# Editing a Minibinder Against a Bacterial Dinitrogenase Iron-Molybdenum Cofactor Biosynthesis Domain

The target is a dinitrogenase iron-molybdenum cofactor biosynthesis domain-containing protein from Bacteria.

Target sequence: MRKEKIAVPTNNPGGLAAERSDHFGHCDTYTVVDIVDGVIARTETANNNGHEEGGCLVPVRKLGELGVEAILVGGIGTRPLQGFAEQGIEVFFAPKALFPDAGSAVDGLLPSKFTVSV

Starting binder: SLEEAKKFVRLVILVVIYGLEEEGEKEAAERLRRLLERSSLSEEAVQRVMRAIQEYQGPVLRPPVKVSKIRPLGRAFIKILEEDLQ

In silico complex, binder last:
């Protein structure tokens, strides 16, 4: 059984249909998705109320405490990228223009059916 | 099918183009975009792109790319597409 916990910065109200936030850390909520064996098993939202005080690293710590293993972003600076690496959180780029809602971005992260011929 | 693989490869290249733009690599992004527009993507080029993705990101092929791999993937894709047009 393979389990993954993925965060997507989203506008209110959050959830899979929610529009992606333009910024990883200045978002209304994080849509947190549990994937089990390549299928979305659970979706939750986590309010983002840390962006007002601690700068860009407060959300990095919060996502680490939630046990998030990866975040899908439309853009990110060098400092928070390093912060995620220190938390063991992989950062995937999924541009909002191609993956406008949280669900489409998460679907893109699911394993594809393609394999490479040797 | 080859057509499905071409669509997947074009999508990943486009993700990398957007990523290069986000990182301020406008000249590289523009060069890769023009190459993609001109390319019919031979079967060989498709395989080389998929191999490059695996080399930098691991065995699972997926359209989002690791932020840390955007620039090296961009360089690899530019080389692959330039050679495919020759």
């Amino acid at each position: 059984m393979r389990k993954e916990k993925i965060a997507v910065p989203t506008n209110n109200p959050g959830g899979l249909a929610a529009e992606r936030s333009d910024h990883f850390g200045h978002c209304d909520t994080y849509t947190v998705v549990d994937i089990v064996d390549g299928v979305i098993a659970r979706t939750e939202t986590a309010n983002n109320n840390g962006h007002e005080e601690g700068g860009c690293l407060v959300p990095v710590r919060k996502l680490g405490e939630l046990g998030v293993e990866a975040i899908l972003v439309g853009g990110i600076g060098t400092r928070p990228l390093q912060g995620f690496a220190e938390q063991g959180i992989e950062v995937f780029f999924a541009p909002k223009a191609l993956f406008p809602d949280a669900g489409s971005a998460v679907d893109g992260l699911l394993p594809s059916k393609f394999t490479v011929s040797v | 099918s080859l057509e499905e693989a071409k669509k997947f490869v074009r999508l990943v290249i486009l993700v990398v183009i957007y990523g290069l733009e986000e990182e301020g690599e406008k000249e590289a992004a523009e060069r890769l975009r023009r190459l993609l527009e001109r390319s019919s993507l031979s079967e060989e080029a498709v395989q080389r792109v998929m191999r490059a993705i695996q080399e930098y990101q691991g065995p699972v092929l997926r359209p989002p790319v690791k932020v840390s791999k955007i620039r090296p993937l961009g360089r690899a894709f530019i080389k692959i597409l330039e050679e495919d047009l020759q």

Every structure here is computed, and every binding outcome is inferred from how the predicted interface scores, not from a laboratory measurement.

## Gly19Asn + Val65Ile

The starting design is the current lead. On its first helix, Gly19 only grazes the target's Phe93. In a loop, Val65 packs against that same Phe93 and pairs with it backbone to backbone. What happens if Gly19 becomes polar Asn and Val65 becomes the slightly larger Ile?

Result: A large predicted loss, so the lead stays. The binder settles in a different pose, and neither new residue keeps a steady target contact. The contacts can't say which edit is responsible.

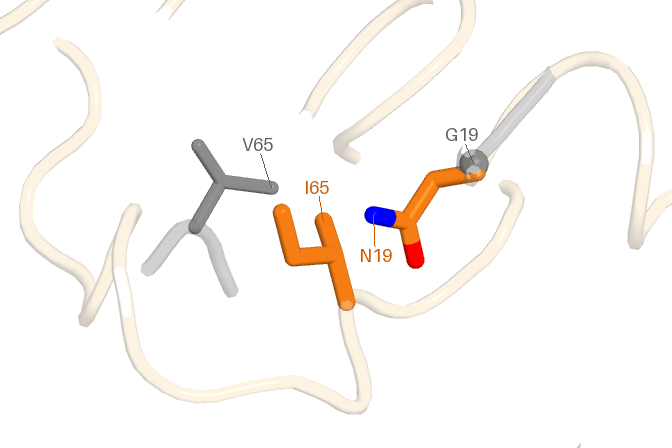
Close-up of Val65Ile and Gly19Asn, old side chains gray and new ones orange, with the old binder laid onto the new pose; no target residue is close enough to be drawn. Dashes in these pictures mark polar contacts in a single prediction; the discussion ignores those that don't recur across predictions.

## Pro63Tyr + Val65Tyr

Binder loop residue Pro63 rests on the target's Gly108, two positions before Val65 and its Phe93 contacts. Can this stretch take two tyrosines?

Result: This candidate is predicted to weaken binding, and the lead is unchanged. Tyr63 reaches the target's Ile6, Leu72, Phe92 and Leu109, while Tyr65 keeps only the backbone pairing with Phe93. The pose shifts again, perhaps because two bulky rings crowd the loop.

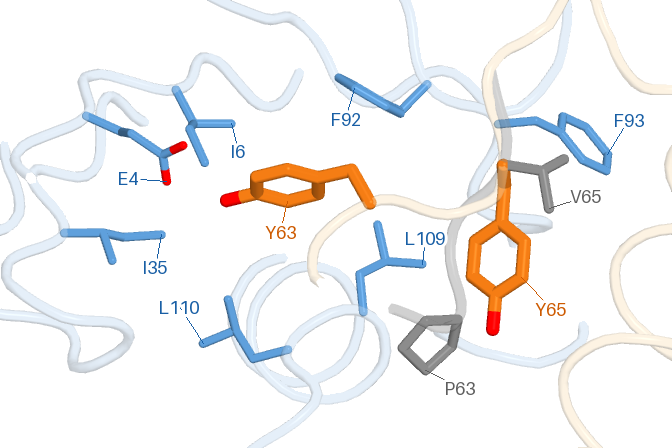
Close-up of Pro63Tyr and Val65Tyr, with the old binder laid onto the new pose and target residues including Ile6, Phe92, Phe93 and Leu109.

## Glu4Asp + Lys66His

Glu4, early in the binder's first helix, packs on the target's Phe114. Lys66, in the loop, forms a salt bridge with the target's Glu90 and lies against Phe92. Does the interface need that salt bridge?

Result: Predicted binding is essentially unchanged, and the edits are not carried forward. His66 still packs on Phe92 but loses the salt bridge, and Asp4 has no steady contact. The charge pair seems to contribute little here.

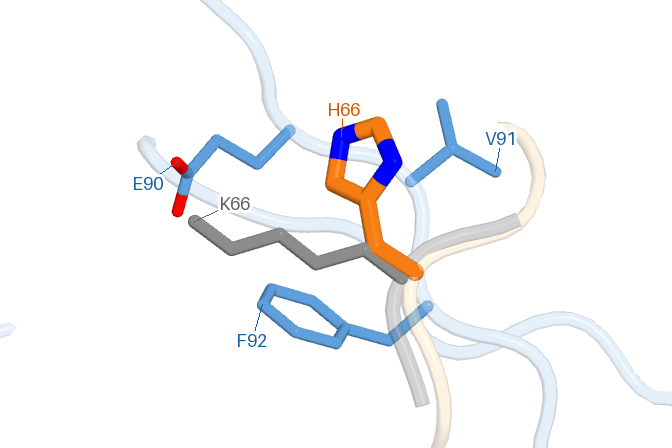
Close-up of Lys66His, with target residues Glu90, Val91 and Phe92.

## Leu11Glu + Ile70His

Leu11, on the binder's first helix, lightly touches the target's Leu98 and Phe99. Ile70, on its last helix, packs on Phe93. How would a charge at one site and a polar ring at the other fare?

Result: The candidate is predicted to weaken binding, so the lead stands. Glu11 barely meets Phe99, while His70 still packs on Phe93. A charged group beside nonpolar Leu98 and Phe99 is a plausible cause, though the edits aren't separated.

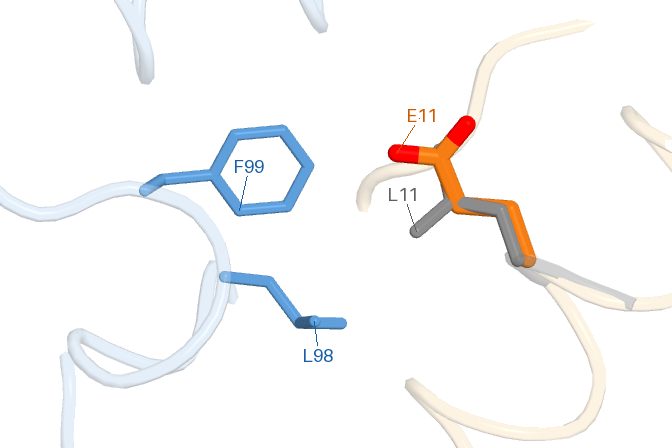
Close-up of Leu11Glu, with target residues Leu98 and Phe99.

## Ala5Gly + Val15Phe

Both residues lie on the binder's first helix: Ala5 against the target's Phe114, Val15 against Phe93 and Pro95. Would a large aromatic at 15 grip better while 5 shrinks to Gly?

Result: A predicted loss, and neither edit is kept. Phe15 touches more residues (Ala94, Pro95, Leu98 and Phe99) but no longer packs on Phe93, and Gly5 only brushes Ser117. More contacts at one position need not mean a better interface.

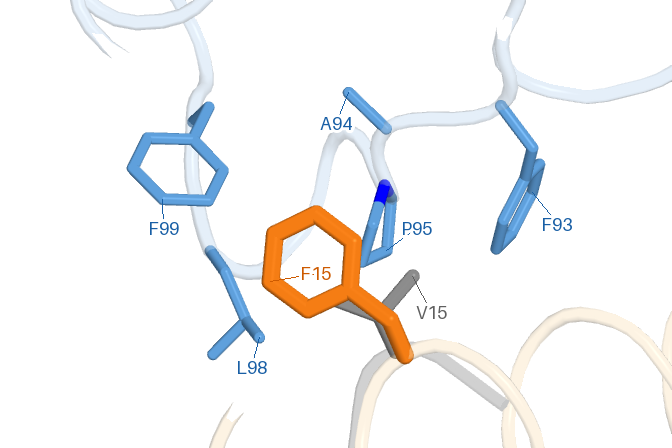
Close-up of Val15Phe, with target residues Phe93, Ala94, Pro95, Leu98 and Phe99.

## Arg62Glu + Val65Tyr

Binder loop residue Arg62 packs on the target's Leu109, and its side chain hydrogen-bonds to that residue's backbone. It also sits near the target's Arg2, a like charge. Does reversing the charge help, with Tyr at 65?

Result: Binding is predicted to weaken greatly, and the lead remains. Glu62 merely grazes Gly108, so the Leu109 contacts disappear; Tyr65 keeps its backbone pairing with Phe93. Losing the hold on Leu109 may matter, but Tyr65 could share the blame.

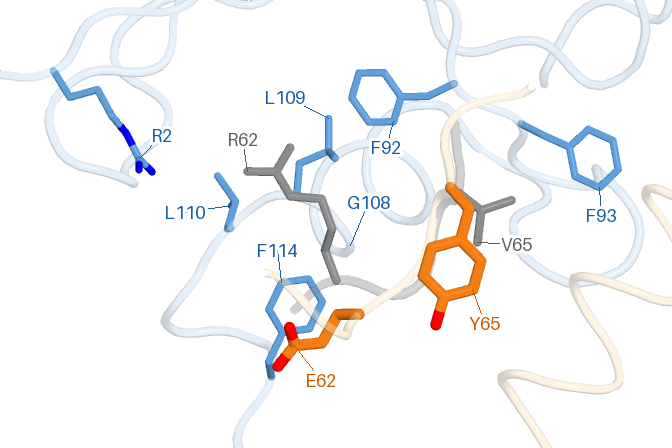
Close-up of Arg62Glu and Val65Tyr, with target residues including Arg2, Phe93, Gly108 and Leu109.

## Leu14Glu + Val60Glu

Leu14, on the binder's first helix, packs on the target's Leu98. Val60, opening the loop, packs on Pro111. Both are nonpolar. What if both become acidic?

Result: This candidate is predicted to strengthen binding and becomes the current lead, carrying Glu14 and Glu60. Glu60 forms a salt bridge with the target's Arg2, a likely benefit of opposite charges. Glu14 barely touches Leu98, and its own share is unknown.

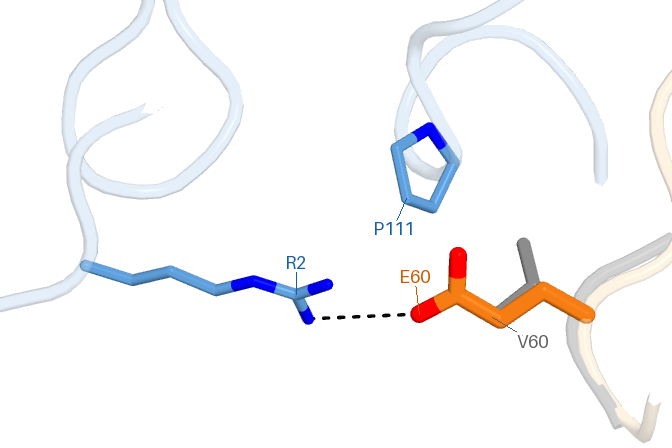
Close-up of Val60Glu, with target residues Arg2 and Pro111.

## Val15Asn + Ile53Leu

Val15 still packs on the target's Phe93 and Pro95. Ile53, on the binder's third helix, has no steady target contact. Can a polar side chain replace Val15?

Result: The prediction is a loss, leaving the lead as it was. Asn15's side chain gains a hydrogen bond to the backbone of Phe93 and packs on Pro95 and Leu98. That apparently doesn't repay placing a polar group on a nonpolar patch. Leu53 remains without target contact.

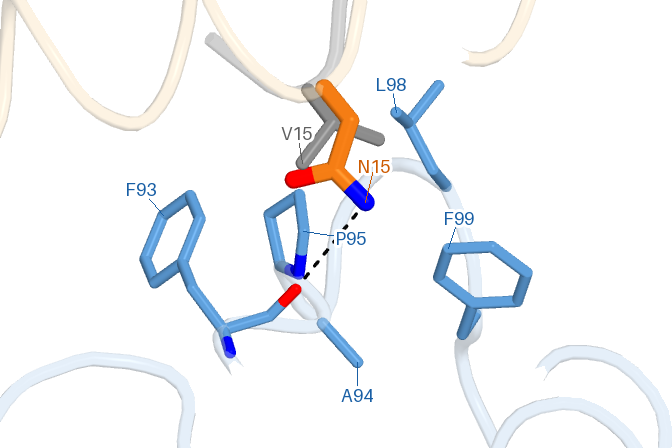
Close-up of Val15Asn, with target residues Phe93, Ala94, Pro95, Leu98 and Phe99.

## Glu4Gln + Glu14Asn

In the current lead, two first-helix glutamates sit at the margin: Glu4 grazes the target's Thr115, and Glu14 grazes Leu98. Do their charges matter?

Result: No real change is predicted, and both glutamates stay. Gln4 has no steady contact, and Asn14 touches Leu98 as lightly as before. With so little contact at stake, a flat outcome is unsurprising.

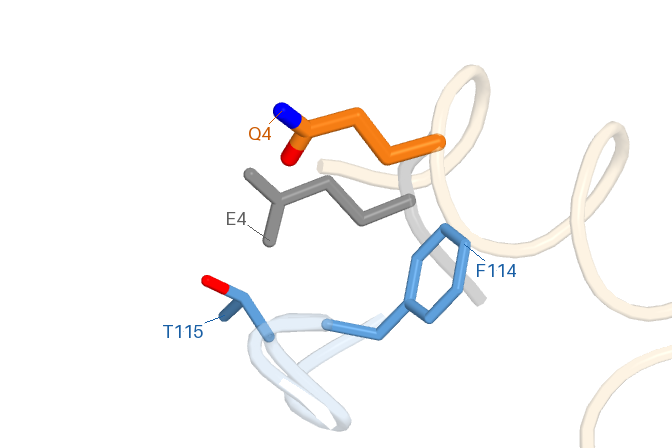
Close-up of Glu4Gln, with target residues Phe114 and Thr115.

## Glu22Pro + Val65Phe

Glu22, on the binder's first helix, packs on the target's Phe93, and Val65 pairs with Phe93 through its backbone. What follows from a proline in the helix and a phenylalanine in the loop?

Result: A large predicted loss; the lead holds. Pro22 makes no steady contact. Phe65 keeps the backbone pairing, but neighboring Pro64 and Val67 lose some of their packing. Proline generally suits a helix interior poorly, yet the effect can't be assigned to it alone.

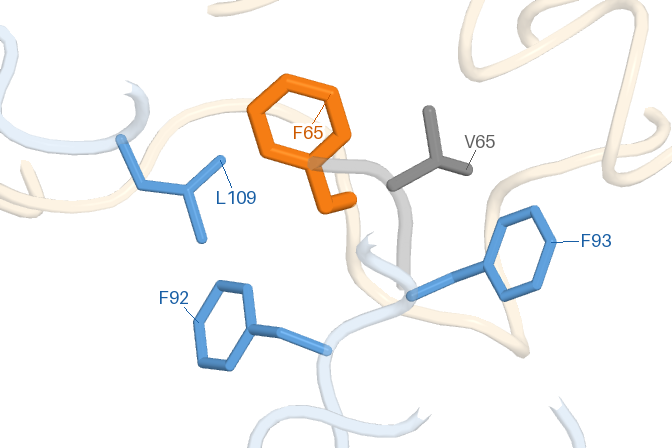
Close-up of Val65Phe, with target residues Phe92, Phe93 and Leu109.

## Glu4Lys + Val65Trp

Glu4 still only grazes the target's Thr115, and Val65 is still paired with Phe93. Could a positive charge at 4 and the largest aromatic at 65 add anything?

Result: Binding is predicted to weaken greatly, and the edits are dropped. Lys4 barely touches Phe114. Trp65 retains the backbone pairing, while Pro63 and Pro64 lose packing on Gly108 and Leu72. The bulk of Trp may disturb this loop.

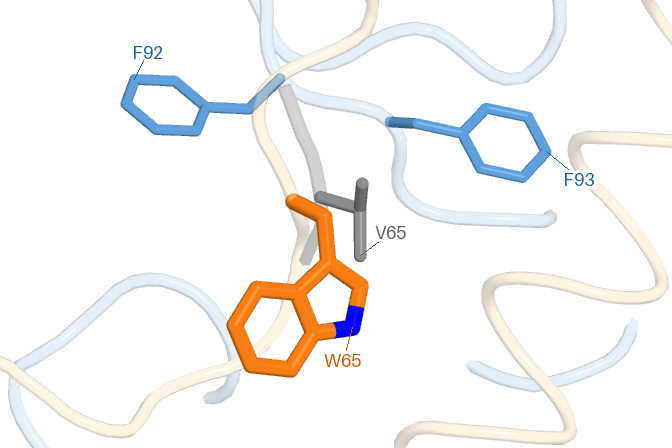
Close-up of Val65Trp, with target residues Phe92 and Phe93.

## Glu14Trp + Leu61Asn

Glu14 grazes the target's Leu98, and loop residue Leu61 grazes Val116. What if the first becomes a broad aromatic and the second turns polar?

Result: A predicted gain makes this the current lead, now with Trp14, Glu60 and Asn61. Asn61 packs on the target's Phe114, and its side chain hydrogen-bonds to that residue's backbone, a likely advantage. Trp14 still barely touches Leu98. The gain comes even though the salt bridges from Glu60 to Arg2 and Lys66 to Glu90 are lost.

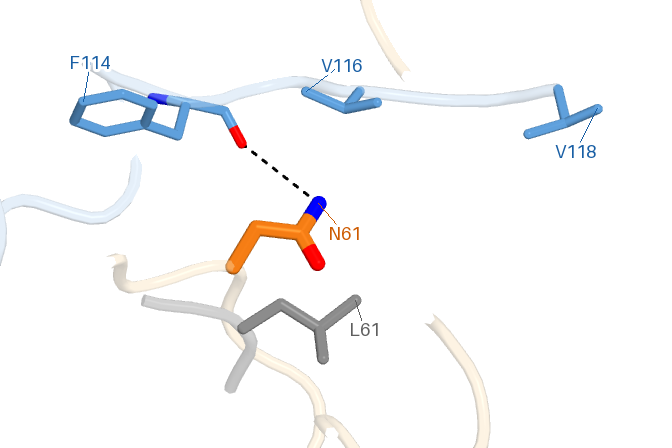
Close-up of Leu61Asn, with target residues Phe114, Val116 and Val118.

## Gln47Asn + Val65Ile

Gln47, on the binder's third helix, packs on the target's Val118. Val65 again pairs with Phe93. Are a shorter amide and a slightly larger aliphatic tolerated?

Result: Predicted binding holds level, and the lead is kept. Asn47 now barely reaches Val118, while Ile65 preserves the backbone pairing. Ile is close to Val in size and character, which may be why it is accepted here.

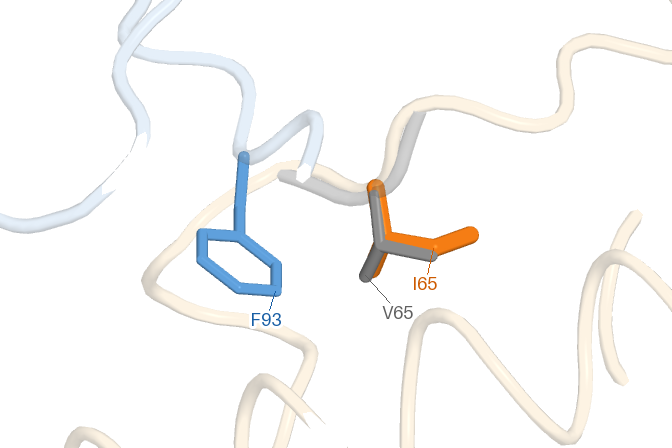
Close-up of Val65Ile, with target residue Phe93.

## Pro63Ala + Pro64Leu

Two adjacent loop prolines face the target. Pro63 packs on Phe99, Gly108 and Phe114; Pro64 packs on Leu72, Phe92, Ala94, Gly108 and Leu109. What changes when both prolines go?

Result: The candidate is predicted to strengthen binding and takes over as the current lead, with Ala63 and Leu64. Leu64 keeps all of Pro64's contacts and adds Phe99, and both new residues form backbone hydrogen bonds with Gly108. Leucine's larger nonpolar side chain plausibly helps, though the edits arrive together.

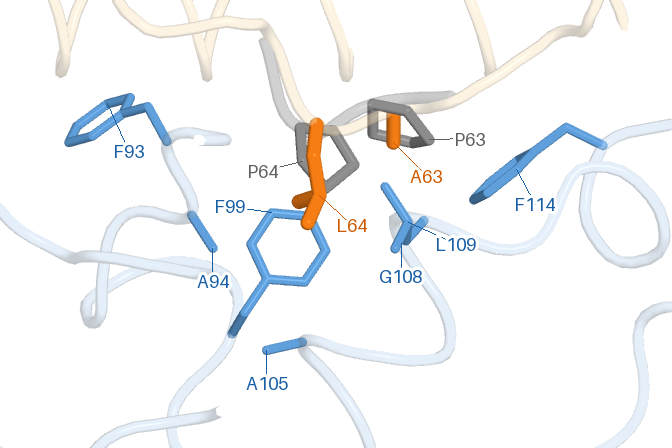
Close-up of Pro64Leu and Pro63Ala, with target residues including Phe99, Gly108, Leu109 and Phe114.

## Glu4Ala + Val15Met

Glu4 now packs on the target's Val116, and Val15 on Phe93, Pro95 and Phe99. Can a longer, flexible nonpolar side chain serve at 15, with a small one at 4?

Result: It is predicted to weaken binding, so the lead survives. Met15 packs on the same three residues as Val15, and Ala4 only grazes Thr115 and Val116. Elsewhere, Asn61 and Ala63 lose their packing on Phe114. The contacts don't settle which edit is at fault.

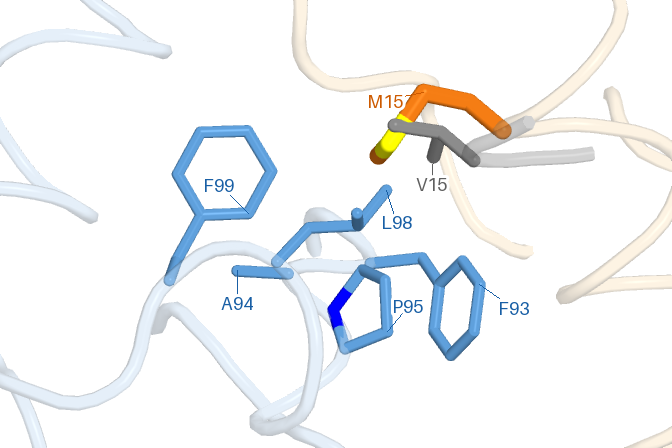
Close-up of Val15Met, with target residues Phe93, Ala94, Pro95, Leu98 and Phe99.

## Arg62Tyr + Ala63Pro

Arg62 packs on the target's Phe92, Leu109 and Pro111, with a side-chain hydrogen bond to the backbone of Leu109. Ala63 packs on Gly108 and Phe114 and pairs with Gly108. Can Tyr replace Arg while proline returns at 63?

Result: The outcome is predicted to be about even, and neither edit is adopted. Tyr62 keeps Phe92 and Leu109 but loses the hydrogen bond. Pro63 loses its backbone bond yet regains Phe99. Retained nonpolar packing may offset what is lost.

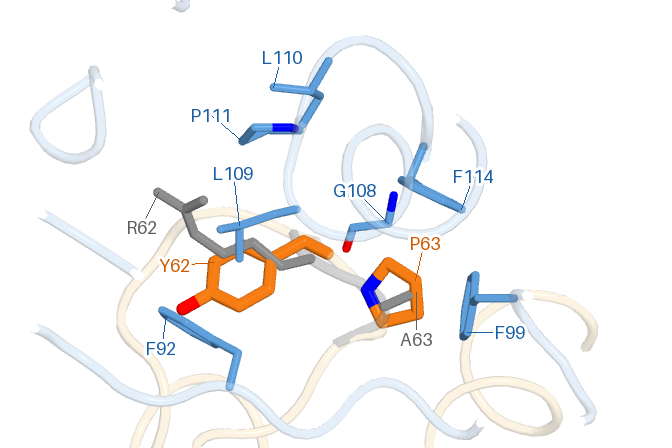
Close-up of Arg62Tyr and Ala63Pro, with target residues including Phe92, Phe99, Gly108, Leu109 and Phe114.

## The final sequence

The best predicted candidate is the lead formed by Pro63Ala + Pro64Leu. It differs from the start by Leu14Trp, Val60Glu, Leu61Asn, Pro63Ala and Pro64Leu, and its predicted gain over the start is large.

Final binder: SLEEAKKFVRLVIWVVIYGLEEEGEKEAAERLRRLLERSSLSEEAVQRVMRAIQEYQGPENRALVKVSKIRPLGRAFIKILEEDLQ

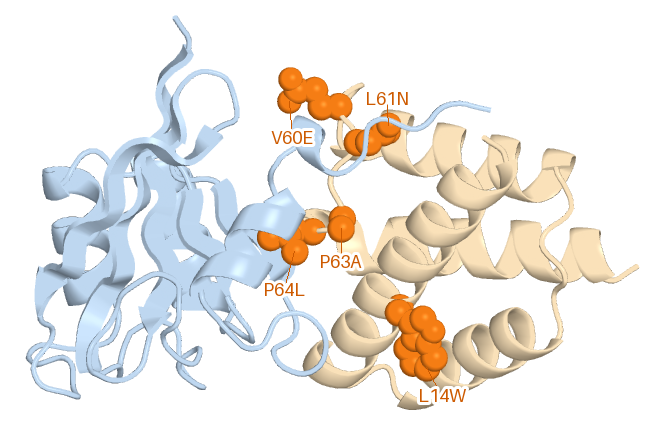
The whole final complex, target pale blue and binder pale orange, with the side chains that differ from the start as orange spheres.

## What this target wants from a binder

The predictions favor a binder that lays one helix and one loop over a largely nonpolar surface. On the helix, position 15 faces the target's Phe93 and Pro95 and appears to want a compact nonpolar side chain: Val stays, while Phe, Asn and Met each appear in weaker candidates, always beside another edit. Tyr18 also packs here, but is never tested.

In the loop, position 65 favors Val. Ile is tolerated once but fails alongside Gly19Asn, and every candidate with Tyr, Phe or Trp there is predicted to be weaker. Position 64 suits Leu, reaching the target's Leu72, Phe92 and Leu109, while 63 accepts Ala or Pro. Asn at 61 can hydrogen-bond to the backbone of Phe114. Position 62 seems to need packing on Leu109, which Arg and Tyr provide and Glu doesn't.

Salt bridges look optional: those to Arg2 and Glu90 can vanish without a predicted penalty. The predictions advise against aromatic bulk at 65, a polar side chain at 15 and, more tentatively, a charge at 11 or proline at 22. Since every candidate combines two edits, these are preferences to test one at a time.